The binder covers a broad, largely nonpolar surface of RsfS, the ribosomal silencing factor, here from a bacterium of the Bacteroidota/Chlorobiota group. Aromatic and aliphatic side chains from the target's strands form the floor of this site, with helical segments and loops bearing acidic residues around it. All structures and binding effects described here are computational estimates, which only experiments could confirm.

The target sequence is: MKPRSSKTLAINIAKIASEKLASTILILELKNVESAPADYFVICSTHSQPQTKSVFDEIYYQIKNLGITLPKIEGLDSLDWILLDYFDVVVHVMTEEARNFYKLEKLWSDAKFFTLDEENKPISFKRENLKKMFSAPTV

The starting binder, a helical protein of 85 residues, is: MLSEEEKEELKELLKESFELAKKDKKAIEKIIKEVVKDEELLDKVFSLAESAPNPGPVYMLYIVIAKALGAKELYKALVKAYKAR

This is the structural model for those sequences.
Amino acid sequence: MKPRSSKTLAINIAKIASEKLASTILILELKNVESAPADYFVICSTHSQPQTKSVFDEIYYQIKNLGITLPKIEGLDSLDWILLDYFDVVVHVMTEEARNFYKLEKLWSDAKFFTLDEENKPISFKRENLKKMFSAPTV
Amino acid sequence: MLSEEEKEELKELLKESFELAKKDKKAIEKIIKEVVKDEELLDKVFSLAESAPNPGPVYMLYIVIAKALGAKELYKALVKAYKAR
């Protein structure tokens, strides 16, 4: 149950986000990216600021209970974009509006992309399919 | 290092960058290219990132902008600054 690697930690976090009904969940593997800020990003979307807080709370609670070092947390004041920095894994919980505006994942062209299948198992994701994964904001 | 006037000027530049990022990320890339060419503006970028209420997201935006512009030295410096905070 306790993750032994940054990849396993990232997958566990993505599963928690999925269980809390976050959408558009992507895992970016940055290990082959020169001077990357982490080994992995986990990026997910929420419908609302309250859901952003709820997803954050569940990730924080469950990962803490695994005995993982507490993350540096930013964004609790606005709830548009919460960042949890677990050093090797950085988690981005964003409202759909913020996700679609910043498109953080699009500028990591040299990353390997993964998502979760119907059984919450990681599967490779081709970067050219990013638009199919997103619901474009109407506003 | 930065005067109060320079800090306010850079804050306005970044505020405009955020508003443009809500509409068009290519517009941000254009603004940041001016920053990359000017060492004084580079210092302004670092100073504003550190002063933000939520510096992590600000650093992430600057990191991806520097990466998109191919500004390798700025990119590395921003990643290092992000990790050191």

In the starting model, binder helix 3 lays M60, L61, I63 and V64 across target P37, F41, W81, Y102, L107 and W108. Helix 4 follows the target loop from E34 to P37, the loop before helix 3 meets target E74, and helix 1 touches target F101 and Y102. Each variant is built on and compared with the reference, the best design up to that point. Substitutions always refer to the binder.

The first variant is K83->I, in helix 4, where the lysine rests against target P37. Predicted binding is reduced, and the starting design remains the reference. The isoleucine only grazes P37, perhaps because its short, branched side chain lacks the reach of lysine. A new salt bridge from binder R85 to target D85 does not compensate.

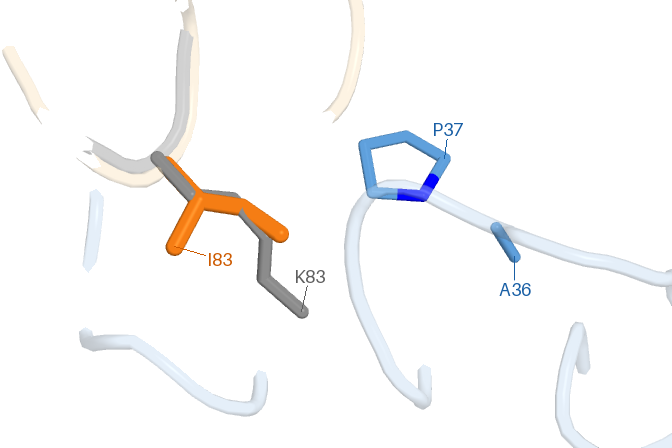
K83->I beside target A36 and P37, with the old side chain in gray, the new one in orange and target residues in blue. In every panel, a dashed line is a polar contact in that particular model; the text goes by what most predictions agree on, which may be fewer bonds.

Y75->E also lies in helix 4. The tyrosine hydrogen bonds to the backbone of target E34 and S35 and leans against S35 and W108. This substitution is predicted to weaken binding severely and is dropped. The model cannot place the variant reliably. Glutamate removes the aromatic surface and would bring negative charge near target E34, either of which could be responsible.

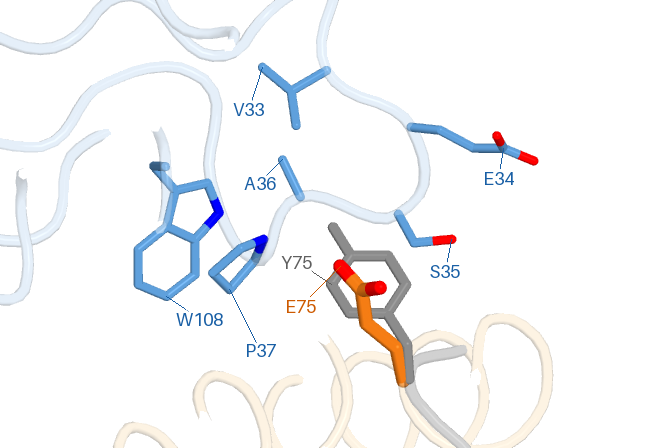
Y75->E with target residues V33 to P37 and W108.

In helix 3, K67->E replaces a lysine that lies against target W108 and forms a salt bridge with target D110. The variant underperforms in silico and is set aside. Glutamate still touches W108, but the salt bridge is gone, as is the contact of binder A68 with target L107. Placing an acid near D110 is the likely cost.

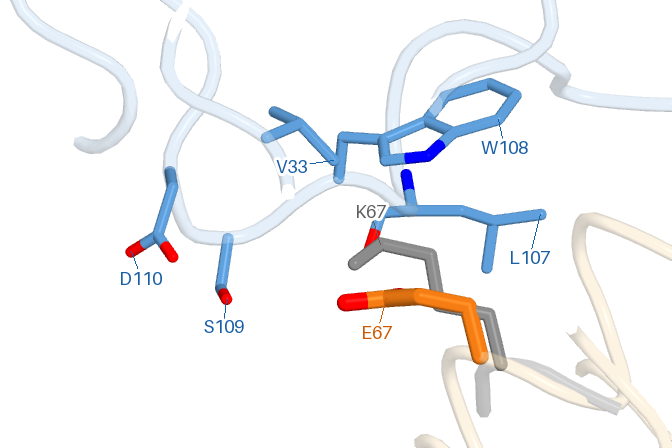
K67->E near target L107, W108 and D110.

P57->N alters the loop before helix 3, where proline contacts target E74, W81 and L83. Predicted binding is greatly improved, and this variant becomes the reference. Asparagine stays against E74 and W81 and adds a hydrogen bond to the W81 backbone, which a proline side chain cannot make.

The binder also settles into a different position. Its N54 loses hydrogen bonds to target G75 and D77, and its G56 loses one to target E74. Meanwhile helix 1 engages a target helix, with binder E6 meeting Y61 and binder E9 hydrogen bonding to Y60. The gain probably reflects this rearrangement as well as the local bond, and the contacts that follow start from the new arrangement.

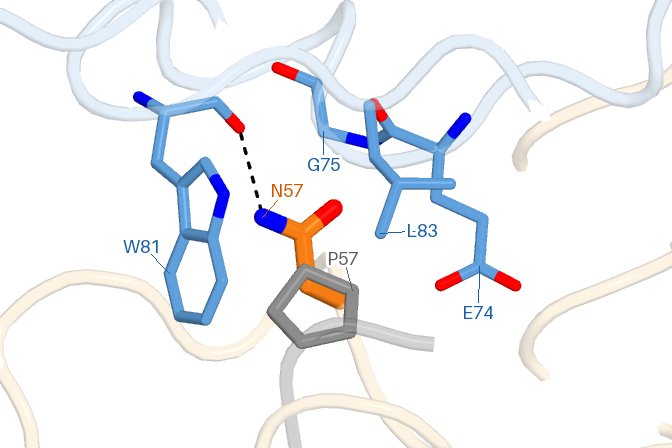
P57->N among target E74, G75, W81 and L83.

The variant L2->M/K83->R changes both ends of the binder. L2 touches target Y61, while K83 contacts target P37 and now hydrogen bonds to the backbone of A36. Predicted binding is essentially unchanged, so neither substitution is kept. Methionine adds a contact with target D57. Arginine preserves the lysine's interactions, reaches target A38 and forms salt bridges with target D39 and D88. These additions bring no clear benefit, possibly because exposed ion pairs gain little over interacting with water.

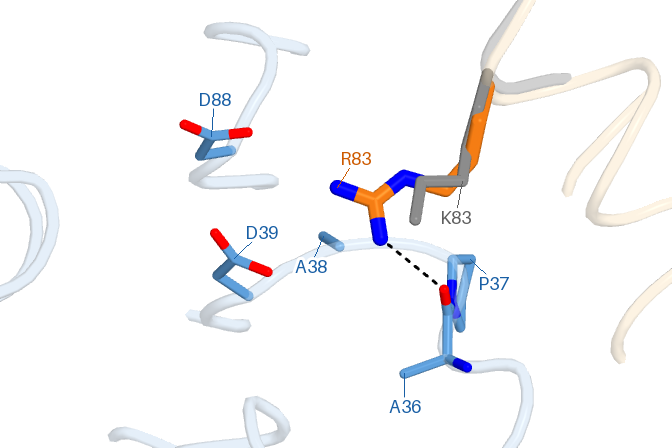
K83->R with target A36 to D39 and D88.

L14->A shortens a helix 1 side chain that contacts target L76 and D77. It is predicted to be harmless but offers no advantage, and the reference stands. Alanine still touches L76 while losing D77, which suggests that the rest of the leucine contributes little.

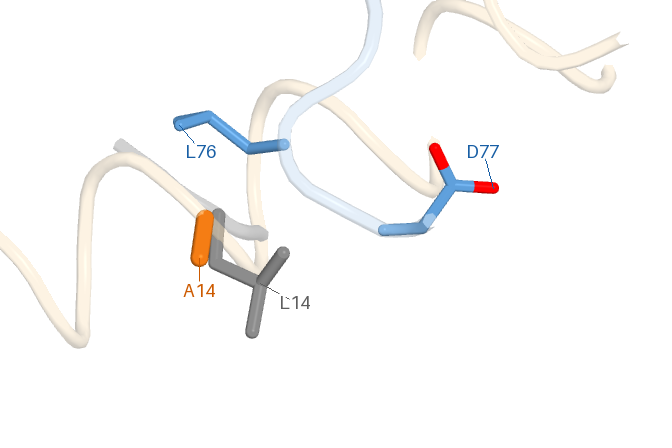
L14->A opposite target L76 and D77.

In M60->V/K83->D, the methionine being replaced sits in helix 3 among target P37, F41, W81, L83 and H92, and the lysine is the one beside target A36 and P37. The pair is predicted to diminish binding sharply and is discarded. No dependable bound structure emerges. Valine may be too short to fill the methionine's pocket, and aspartate may be repelled by target D39 and D88, but this variant cannot separate the two effects.

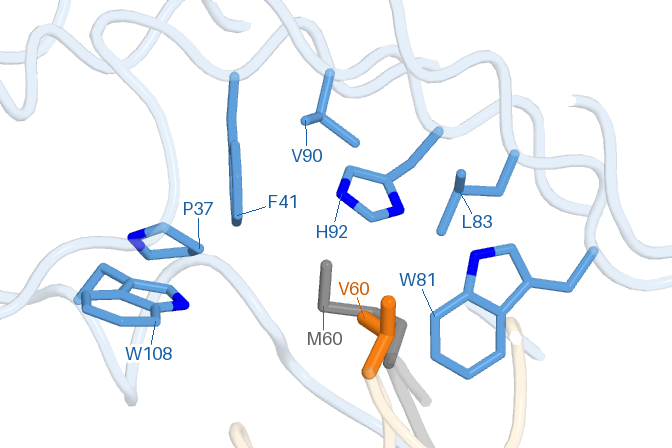
M60->V with surrounding target residues, including P37, F41, W81, L83 and H92.

P53->I/N54->G changes adjacent residues in the loop before helix 3. P53 contacts target F101 and Y102, while N54 hydrogen bonds to target S78 and rests on W81. The variant underperforms badly in silico and is not retained. Its position on the target is uncertain. Removing a rigid proline while introducing a flexible glycine could loosen the loop that presents binder N57, in addition to disturbing the direct contacts.

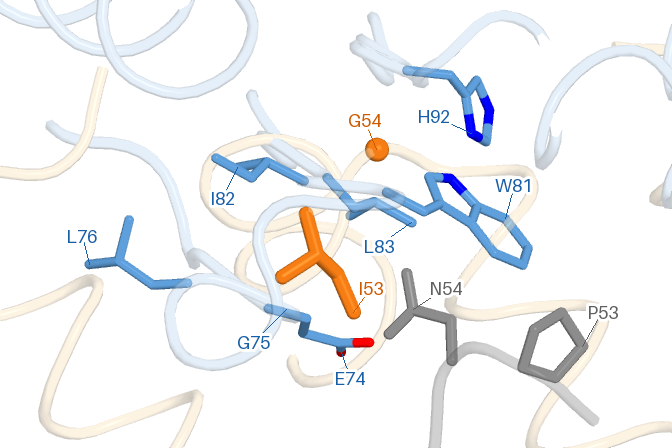
P53->I/N54->G superimposed on the reference pose, with target residues including E74, G75, L76 and W81.

A68->G removes a methyl group from helix 3 that only brushes target L107. The substitution is predicted to be very harmful, so alanine stays. Glycine makes similarly faint contact with L107, leaving the result unexplained by the interface. Its poor helix propensity may instead destabilize the helix that carries binder M60 and V64.

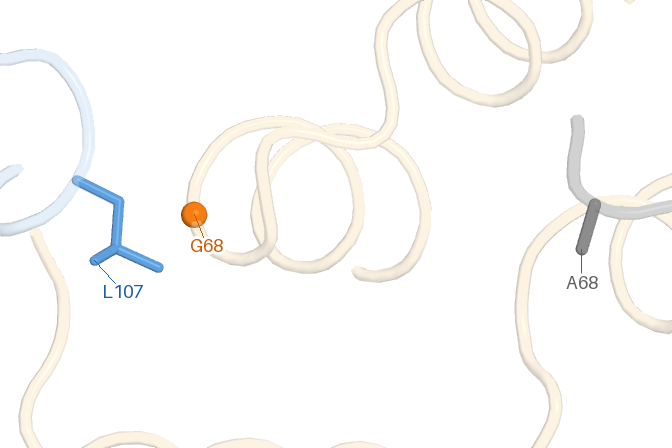
A68->G near target L107, with the reference binder superimposed on the variant's pose.

F18->Y adds a hydroxyl to a helix 1 ring that now lies against target D77. Predicted binding is about the same, and the substitution is not adopted. Tyrosine makes no persistent contact with the target, so the phenylalanine's contact with D77 appears dispensable.

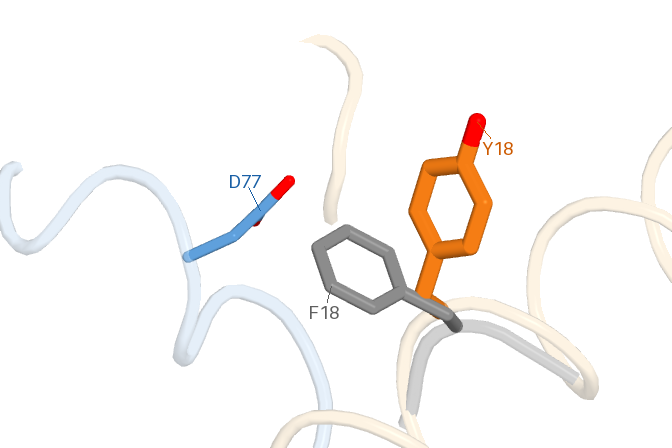
F18->Y near target D77.

L14->Y/M60->Y puts aromatic rings in place of the leucine beside target L76 and D77 and the methionine in the pocket around target F41 and W81. The combination is predicted to weaken binding and is rejected. Binder Y14 touches target K53 and L76. Binder Y60 keeps the pocket contacts, adds target V90 and makes a backbone hydrogen bond to target E74. Other contacts form too, but binder E9 loses its hydrogen bond to target Y60, binder Y82 leaves target P37, and binder R85 parts from target D85. The added bulk may disturb the fit elsewhere, though neither ring can be singled out.

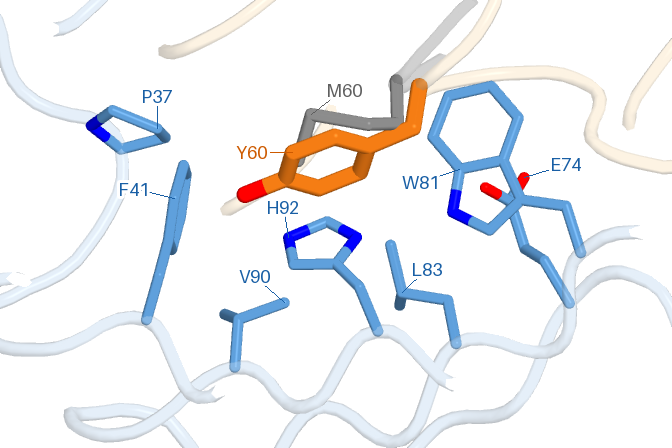
M60->Y with target P37, F41, E74, W81, L83, V90 and H92.

L10->I exchanges the helix 1 leucine that contacts target Y61 for its isomer. Predicted binding is greatly reduced, and the reference is kept. Isoleucine has no lasting target contact, and the binder moves, separating its E6 and E9 from target Y61 and Y60. Interactions from the starting model return, including binder G56 with target E74 and binder K67 with target D110. The substitution seems to undo much of the rearrangement that came with P57->N.

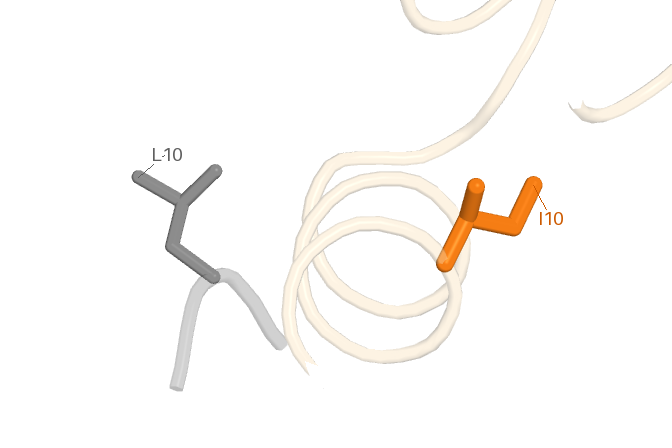
L10->I, with the reference binder superimposed on the variant's pose.

L10->V replaces the same leucine, and its contact with target Y61, with a smaller residue. It is predicted to diminish binding strongly and is also discarded. Valine only skims target F101, and the binder again moves and loses its E6 and E9 interactions. Isoleucine and valine both branch at the beta carbon and suit helices less well than leucine. Their shared outcome suggests that this position depends on shape, and that hydrophobicity alone is insufficient.

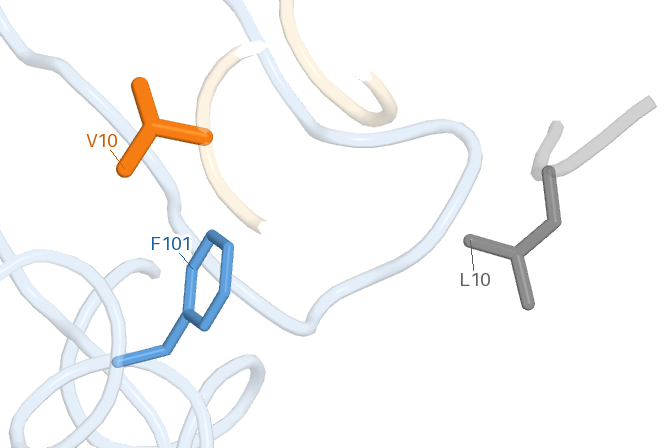
L10->V and target F101, with the reference binder superimposed on the variant's pose.

L13->I/A68->V changes a helix 1 leucine that contacts target Y60 and I73, together with the alanine at the edge of target L107. This variant falls far short of the reference in silico and goes no further. Valine makes fuller contact with L107, but isoleucine loses hold of the target, and the binder shifts so that its E6 and E9 disengage. The resemblance to the position 10 variants points toward L13->I, although the valine could also contribute.

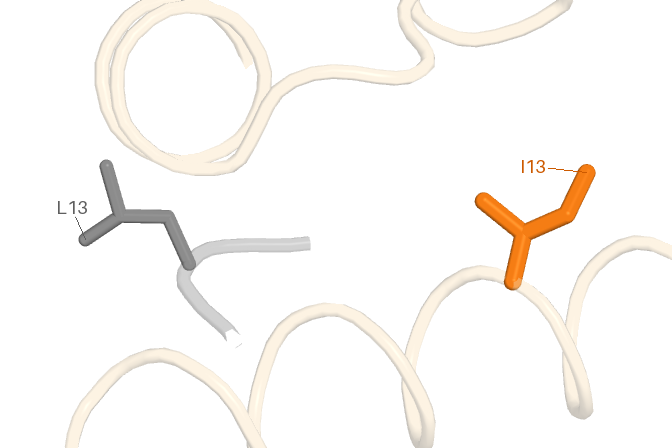
L13->I, with the reference binder superimposed on the variant's pose.

V58->Y/V64->I enlarges two residues in helix 3. V58 lightly touches target E74, and V64 contacts target L107 and W108. The pair is predicted to boost binding, and both substitutions enter the new reference. Y58 remains marginal to the interface, whereas I64 keeps the valine's partners and extends to target W81, Y102 and L104. Binder L13 loses contact with target I73. Better filling of the hydrophobic hollow by isoleucine is a plausible explanation, but neither substitution is tested alone.

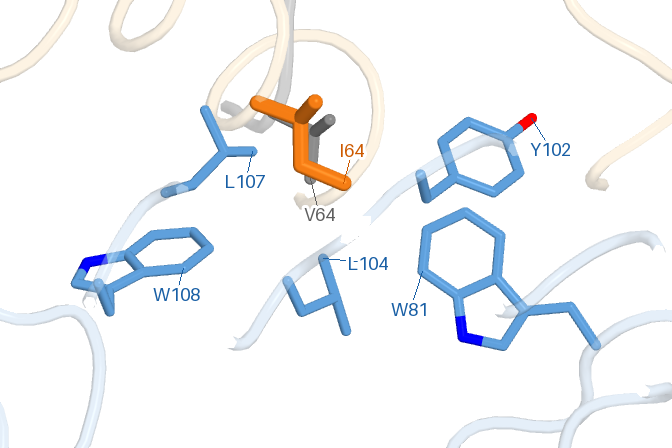
V64->I among target W81, Y102, L104, L107 and W108.

L13->A/P53->A trims the leucine against target Y60 and the proline that touches target F101 and makes a backbone hydrogen bond to Y102. The variant is predicted to weaken binding greatly and is not kept. A53 preserves the hydrogen bond but loses F101, while A13 scarcely reaches Y60. Binder E9 also loses its hydrogen bonds to target Y60 and Y61. A less secure helix 1, a more flexible loop, or both could account for the result.

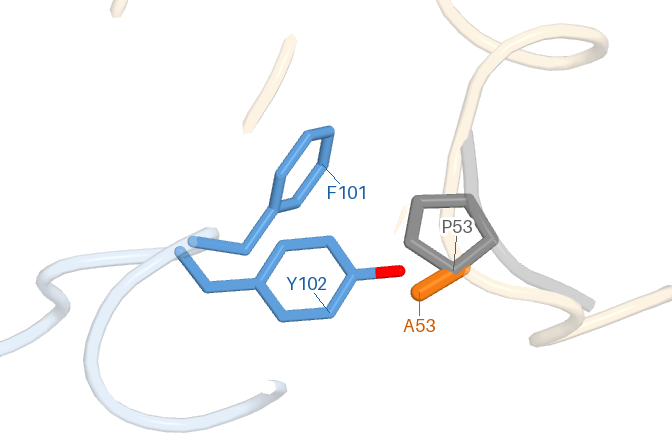
P53->A beside target F101 and Y102.

In I63->F/A68->Q, the helix 3 residues being replaced are the isoleucine against target W108 and the alanine bordering target L107. Predicted binding shows little change, and the reference stands. Phenylalanine contacts target P37 instead of W108, and glutamine finds no regular partner. Binder S17 and K67 gain hydrogen bonds to the target backbone, while binder M60 and V79 lose P37 and binder I64 loses W108. The gains and losses appear to balance.

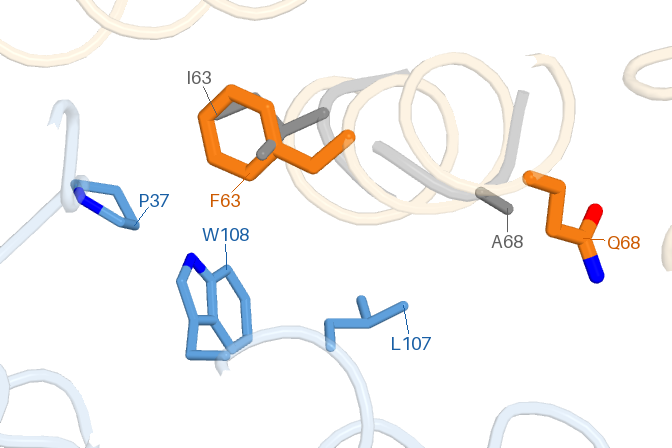
I63->F/A68->Q with target P37, L107 and W108.

L14->Y/K83->W places large rings where leucine meets target L76 and D77 and where lysine meets target A36 and P37. The combination is predicted to be harmful and is left out. Tyrosine contacts target K53 and L76. Tryptophan keeps the lysine's interactions and spreads onto target A38, F87 and D88, but binder R85 loses its contact with target K72 and its salt bridge with E74. The rings may displace useful neighbors. Both variants containing L14->Y underperform in silico, though each has a second substitution that could be responsible.

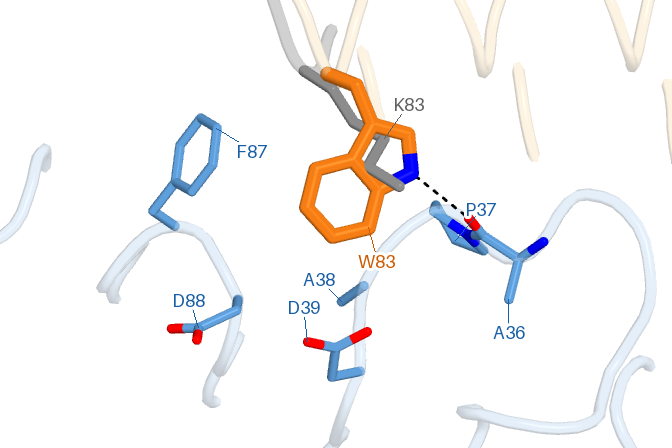
K83->W with target A36 to D39, F87 and D88.

The best design overall carries P57->N/V58->Y/V64->I. It has a confidently modelled interface and greatly outperforms the starting binder in silico.

Its sequence is: MLSEEEKEELKELLKESFELAKKDKKAIEKIIKEVVKDEELLDKVFSLAESAPNPGNYYMLYIIIAKALGAKELYKALVKAYKAR

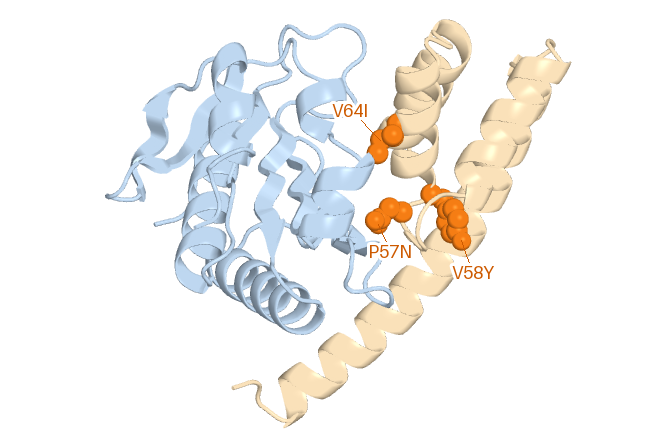
The final complex, with the target in pale blue, the binder in pale orange and side chains that differ from the start as orange spheres.

For this target, the predictions favor a close-fitting hydrophobic center on binder helix 3. Methionine at position 60 fills the pocket around target F41, W81 and L83, and isoleucine at 64, introduced alongside Y58, reaches the hollow lined by target Y102, L104, L107 and W108. Next to this center, asparagine at 57 supplies a hydrogen bond to the target's W81 backbone and gives the clearest predicted gain from a single substitution.

The models also favor support on either side. On helix 1, leucines at 10 and 13 accompany E6 and E9 against target Y60 and Y61. On helix 4, tyrosine at 75 and a long basic residue at 83 suit the target loop around S35 and P37. Positions 14 and 18 tolerate alanine and tyrosine, respectively.

The predictions argue against beta-branched residues at 10, glycine at 68, isoleucine at 83, and glutamate at 67 or 75 near the target's acidic rim. Paired substitutions suggest caution in replacing L13, M60, P53 or N54. Larger side chains that merely add contacts are not reliably favored, since the rest of the binder must stay seated around them.